User: The target is the 12kD storage protein from Colocasia esculenta.

Target sequence: NIPFTNNLLFSGQVLYGDGRLTAKNHQLVMQGDCNLVLYGGKYGWQSNTHGNGEHCFLRLNHKGELIIKDDDFKTIWSSSSSSKQGDYVLILRDDGFAVIYGPAIWETSPQ

Starting nanobody, numbered sequentially: QVQLQESGGGLVQPGGSLRLSCAASGTTISDNLMGWYRQAPGKERELVASIFSEGRIKYAESVEGRFTISRDNVKNTLYLQMNSLKPEDTAMYYCRDDDYESWGQGTQVTVSS

Computed backbone of the complex, before any changes:
Amino acid sequence: NIPFTNNLLFSGQVLYGDGRLTAKNHQLVMQGDCNLVLYGGKYGWQSNTHGNGEHCFLRLNHKGELIIKDDDFKTIWSSSSSSKQGDYVLILRDDGFAVIYGPAIWETSPQ
Amino acid sequence: QVQLQESGGGLVQPGGSLRLSCAASGTTISDNLMGWYRQAPGKERELVASIFSEGRIKYAESVEGRFTISRDNVKNTLYLQMNSLKPEDTAMYYCRDDDYESWGQGTQVTVSS
Repeated sequence: NIPFTNNLLFSGQVLYGDGRLTAKNHQLVMQGDCNLVLYGGKYGWQSNTHGNGEHCFLRLNHKGELIIKDDDFKTIWSSSSSSKQGDYVLILRDDGFAVIYGPAIWETSPQ
Repeated sequence: QVQLQESGGGLVQPGGSLRLSCAASGTTISDNLMGWYRQAPGKERELVASIFSEGRIKYAESVEGRFTISRDNVKNTLYLQMNSLKPEDTAMYYCRDDDYESWGQGTQVTVSS
């Protein structure tokens, strides 16, 4: 079964082995071999981390950095995009780019 | 700014127990990937236990079955219950908020007979 919203990863969320974002014919896959791979693009993209860790996961943190860690929490790969504290979102866009947006600059006030 | 303050360390005999606390400010720990790490003299800092925002927990093999990570969302405090302590558990223990890449100053645990 395919979730009805599958192209977004918010700050604090995790993709585990073979978890993926999808948009049209593009997929960004946190593979079980610890490689993060963007499929369906003209040139492709990968983190090039095949075999570099066990039970790896992909997390977007609250400083706008996308990070692959293994199950000992060793950093395997980073987008190196760390910025100011806030809420971010990783979007796999229909044009095949995976892009981090943020931080959030406005929200409704609690009642 | 995120601040983490550990407490609860001390000297204990083998087989004893300690509970470590990590009081957090500037962050809501229930939203974050939180962990306890330790560093023994002459060794690299290593993961002991972690808890994800959705509640999944991971332990290092060396402590599984003896240590329990938990959190109190009202007090915004992370805990590590350490039972059946061994001399090999002697280390400085650190709290980490992985989302903000923040460390506490650490609390010393010493297990000796």

Expert: All structures and changes in binding described here are predicted, not measured.

User: What do F52Y and R96Y do to the binder?

Expert: Phe52 rests against the target's Val14, Phe57 and Phe73, and Arg96 sits near its like-charged Lys69. Computed binding is about the same, so the start remains the working design. Tyr52 trades target Val14 for Asp71, hydrogen bonding to its backbone, while Tyr96 meets target Phe73. Gains and losses may cancel.

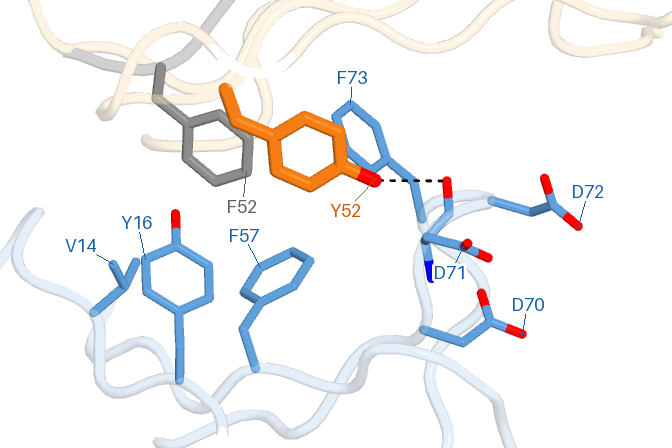
F52Y near target Val14, Phe57, Asp71 and Phe73, with the old side chain gray, the new one orange and target residues blue. In every panel, a dashed line is a polar contact in that particular model; the text counts only contacts that most of the models share.

User: What about D99S with Y100R?

Expert: In CDR3, Asp99 forms a salt bridge with target Arg59 and a hydrogen bond with His62; Tyr100 lies against target His62 and Gln85. Predicted affinity falls. The candidate cannot be placed reliably, but removing an acid and adding a positive charge near target Arg59 is plausibly unfavorable.

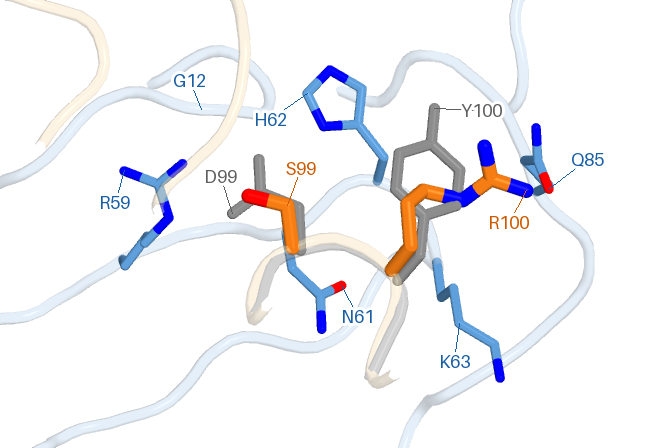
D99S and Y100R laid onto the earlier pose, near target Arg59, His62 and Gln85.

User: And D99T with E101T?

Expert: Asp99 holds target Arg59 and His62, while Glu101 sits near another acid, target Glu65. This is a poorer predicted binder, with no dependable pose. Losing the Asp99 contacts may outweigh any relief from repulsion.

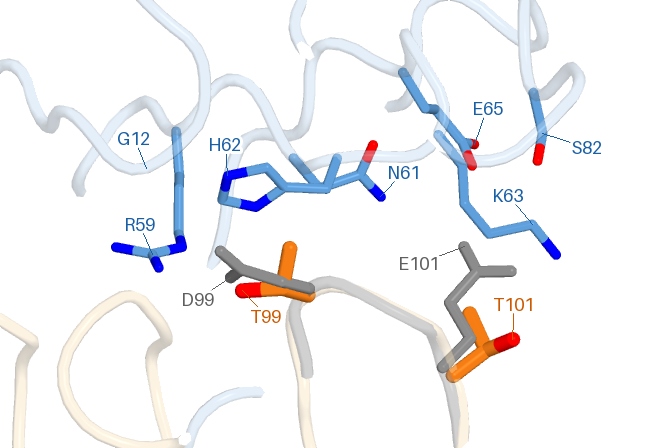
D99T and E101T laid onto the earlier pose, near target Arg59, His62 and Glu65.

User: How do L33Q and R96M fare?

Expert: Leu33 in CDR1 touches target Phe57, Arg59 and Phe73, and Arg96 is close to target Lys69. Computed binding goes up sharply, and this becomes the working design. The pose shifts: Gln33 keeps both rings, Met96 joins it on Phe73, and binder Arg56 moves from target Tyr16 to His55. Replacing a repelled charge with a flexible nonpolar chain may help, but R96Y also removed that charge without a net gain, and neither change here is isolated.

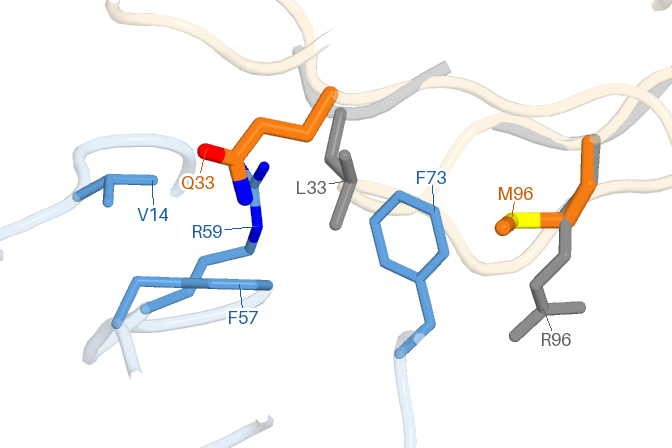
L33Q and R96M near target Phe57, Arg59 and Phe73, with the old binder laid onto the new pose.

User: What does D98Y do?

Expert: Asp98 in CDR3 now bridges target Arg59 and Lys69 while touching Phe57 and Phe73. Predicted affinity falls steeply. The new contacts are uncertain, but a bulky neutral ring probably cannot replace a small acid between two positive charges.

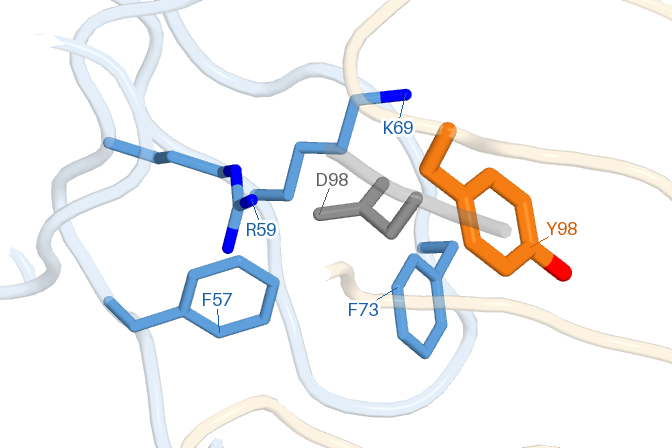
D98Y among target Phe57, Arg59, Lys69 and Phe73.

User: What happens with R56S and E101D?

Expert: Arg56 in CDR2 leans on target His55 and pairs with Asp71; Glu101 now pairs with target Lys69. The candidate is a far poorer predicted binder. Neither replacement keeps a steady contact, probably because serine lacks the charge and both lack the reach.

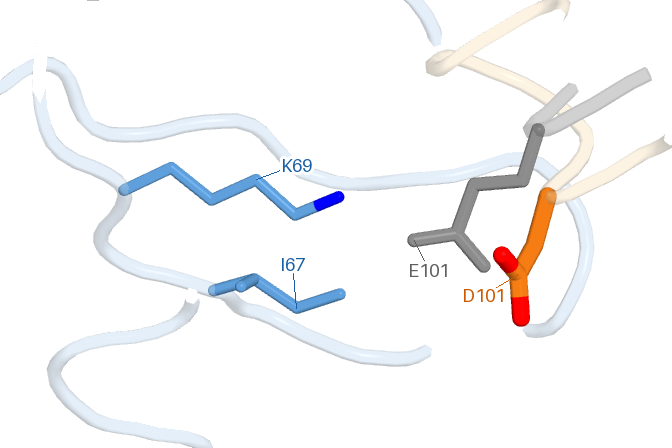
E101D beside target Ile67 and Lys69.

User: And R56A with Y100T?

Expert: Arg56 engages target His55 and Asp71, and Tyr100 hydrogen bonds to target His62 and touches Gln85. Computed binding goes far down, and no trustworthy pose emerges. The smaller side chains likely leave both patches unsupported.

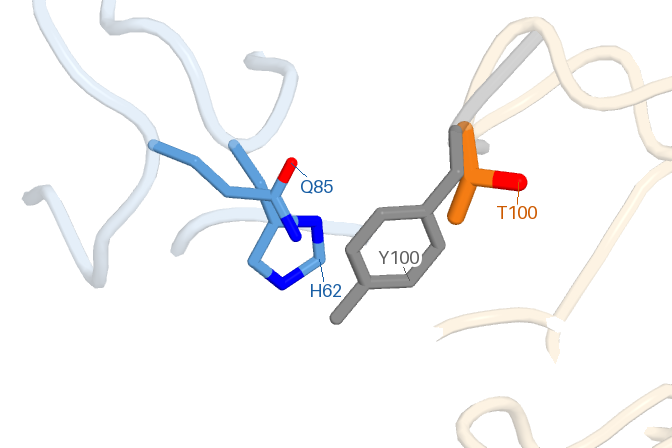
Y100T laid onto the earlier pose, beside target His62 and Gln85.

User: What about T28I and Q33L?

Expert: In CDR1, Thr28 has no steady contact, while Gln33 lies on target Phe57 and Phe73. Predicted affinity falls sharply. Leu33 regains target Arg59, but binder Arg56 loses His55 and Asp71, and binder Leu47 loses Phe73. Since Ile28 also makes no steady contact, this suggests that Gln33 supports the wider arrangement, though an effect of T28I remains possible.

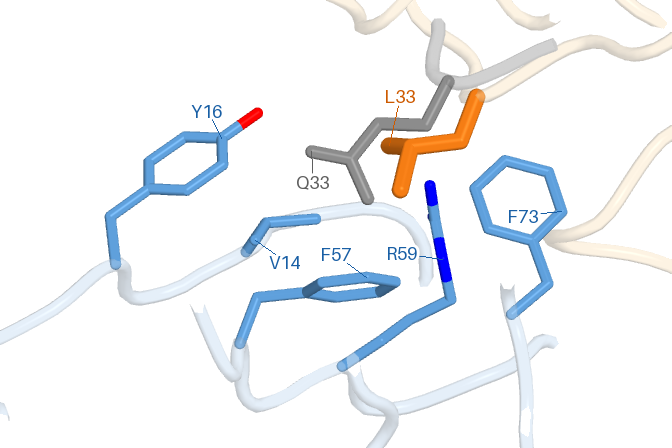
Q33L near target Phe57, Arg59 and Phe73.

User: How about M34Q with D98S?

Expert: Met34 only grazes target Phe73, whereas Asp98 pairs with target Arg59 and Lys69. This is a much poorer predicted binder. Gln34 stays marginal, Ser98 makes neither salt bridge, and binder Asp99 loses its hydrogen bond to target His62. As with D98Y, the missing acid is the likely cause.

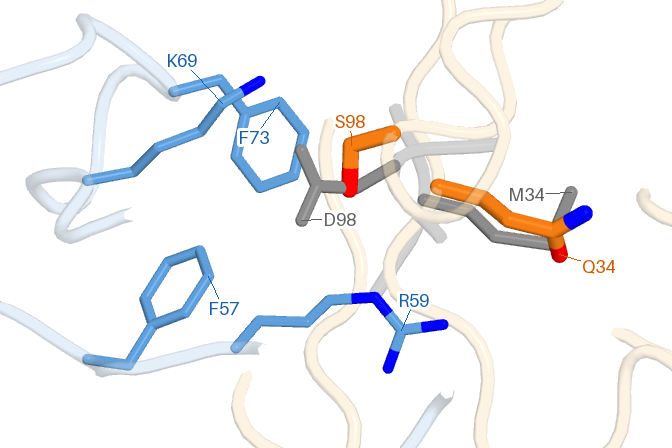
D98S and M34Q near target Arg59, Lys69 and Phe73.

User: What do F52Y and S53L give?

Expert: In CDR2, Phe52 contacts target Asp71 and Phe73, and Ser53 brushes target Val14 and Tyr16. Computed binding goes down. Tyr52 adds target Phe57 and a hydrogen bond to the Asp71 backbone, and Leu53 settles against target Val14. These added contacts do not explain the decline.

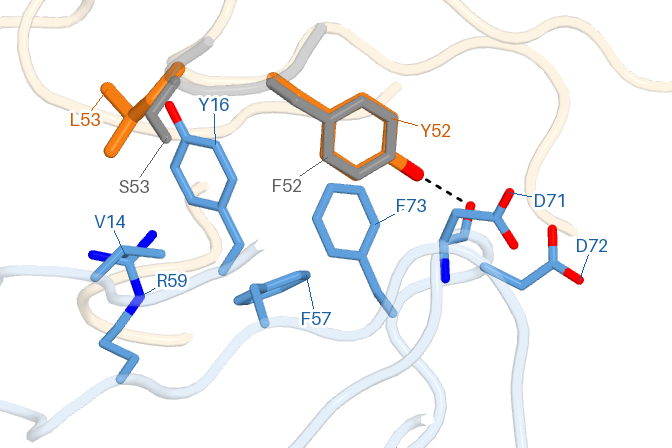
F52Y and S53L near target Val14, Phe57, Asp71 and Phe73.

User: And Q33K with R56N?

Expert: Gln33 covers target Phe57 and Phe73, and Arg56 holds target His55 and Asp71. Predicted affinity falls a long way, leaving the pose unresolved. Lysine may be repelled by target Arg59, and asparagine cannot form the salt bridge to Asp71.

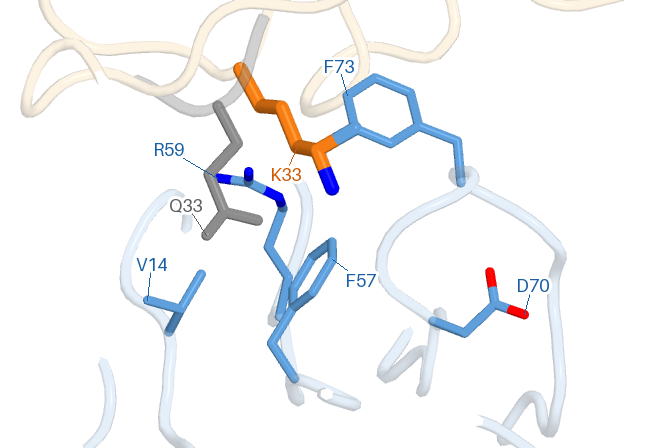
Q33K near target Phe57, Arg59 and Phe73.

User: What does Y100H do alone?

Expert: Tyr100 spans target His62 and Gln85, hydrogen bonding to the former. The result is a poorer predicted binder. His100 touches only His62, without that bond. Binder Asp99 also loses its hydrogen bond, and binder Glu101 its salt bridge, so tyrosine may help position the whole loop.

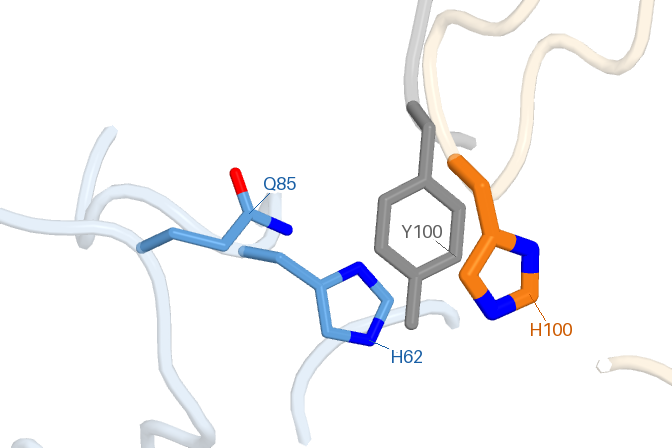
Y100H beside target His62 and Gln85.

User: How do G35M and R56L fare?

Expert: Gly35 in CDR1 has no steady partner; Arg56 has target His55 and Asp71. Computed binding goes down heavily. Leu56 holds neither, and Met35 reaches target Phe73 while binder Leu47 and Met96 lose it. Crowding at that ring and the lost salt bridge could both contribute.

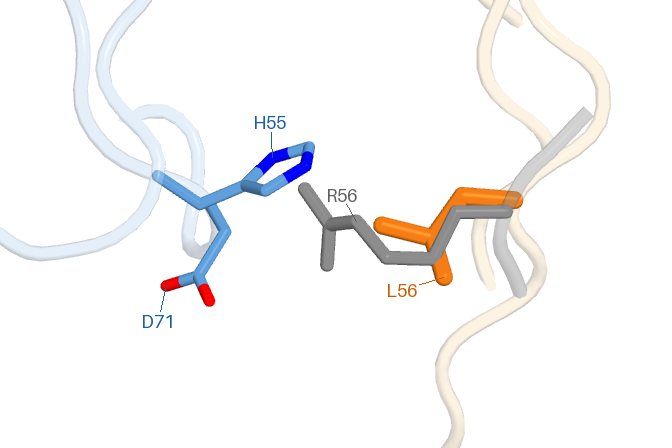
R56L beside target His55 and Asp71.

User: What about D98M with D99S?

Expert: Both acids pair with target Arg59; Asp98 also reaches target Lys69, and Asp99 target His62. The candidate is a far poorer predicted binder, with uncertain placement. It probably suffers from leaving this positive patch without its main counter-charges.

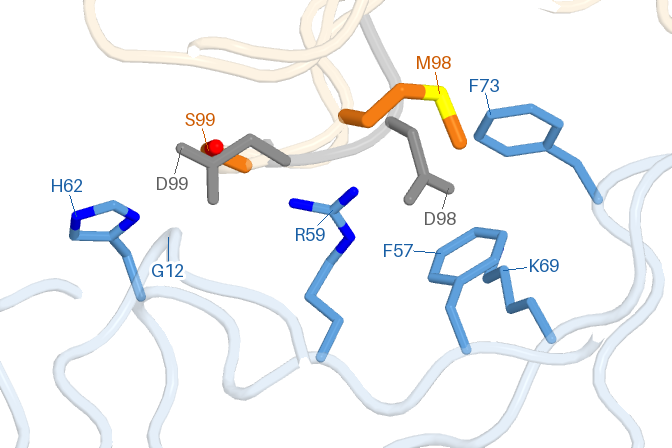
D98M and D99S near target Arg59, His62 and Lys69.

User: And F52T with Y100V?

Expert: Phe52 sits against target Asp71 and Phe73, and Tyr100 against target His62 and Gln85. Predicted affinity falls greatly. There is no reliable structure to inspect, but small branched side chains likely cannot cover the surfaces these rings do.

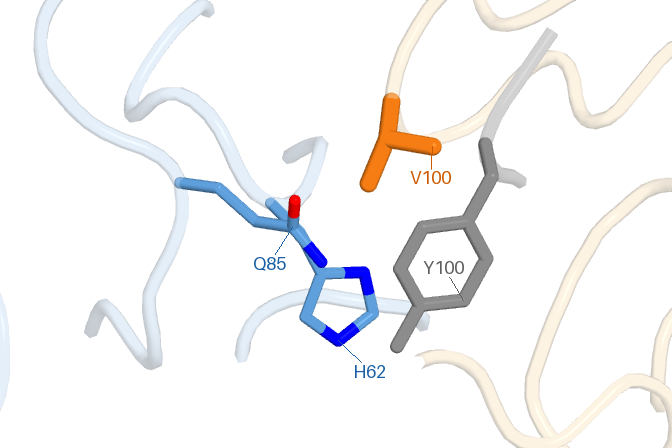
Y100V beside target His62 and Gln85.

User: What does D99E do?

Expert: Asp99 touches target Gly12, pairs with Arg59 and hydrogen bonds to His62. Predicted affinity rises, and D99E joins L33Q and R96M in the working design. Glu99 still touches Gly12 and Arg59, though without the salt bridge, and now lies against His62 while keeping the hydrogen bond. Its extra methylene may improve the fit while preserving the charge.

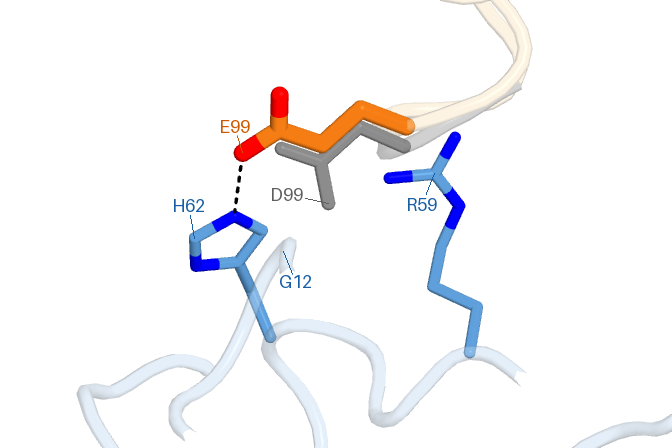
D99E among target Gly12, Arg59 and His62.

User: What happens with D31L and N32D?

Expert: In CDR1, Asp31 has no steady contact and Asn32 just skims target Arg59. This is a better predicted binder, so both changes are kept. Leu31 still has no steady partner, while Asp32 forms a salt bridge with Arg59. That pairing is the likelier explanation, although the changes are not tested separately.

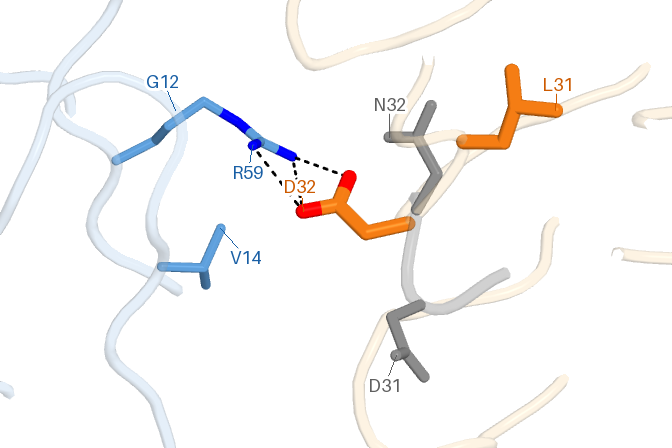
N32D and D31L near target Gly12, Val14 and Arg59.

User: Which design is best overall?

Expert: The one carrying D31L, N32D, L33Q, R96M and D99E. It is a far better predicted binder than the start, with a confidently modelled interface.

Its sequence: QVQLQESGGGLVQPGGSLRLSCAASGTTISLDQMGWYRQAPGKERELVASIFSEGRIKYAESVEGRFTISRDNVKNTLYLQMNSLKPEDTAMYYCMDDEYESWGQGTQVTVSS

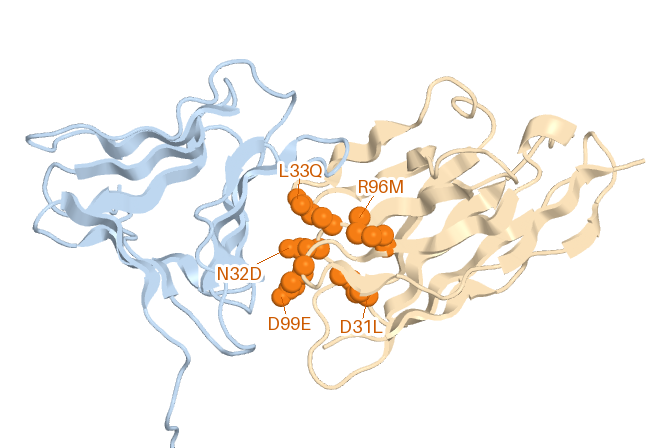
The final complex, with the target pale blue, the binder pale orange and side chains that differ from the start as orange spheres.

User: What does this target want from a binder?

Expert: The predictions favor acids facing the target's Arg59 and Lys69: Asp98 between them, Asp32 at Arg59 and Glu101 at Lys69. Beside target His62, they prefer glutamate to aspartate at binder position 99, and tyrosine to histidine at 100.

Around target Phe73, they favor uncharged side chains: the binder's Gln33, Leu47, Ser50, Phe52 and Met96, with Gln33 and Phe52 also covering target Phe57. The target's acidic Asp71 and Asp72 patch is met by long positive side chains, the binder's Arg56 and Lys58.

They disfavor removing the acid at 98 and, on evidence from paired changes, neutralizing 99, replacing Arg56 or Gln33, shrinking Phe52, or adding bulk at 35. Extra contacts alone do not ensure higher predicted affinity.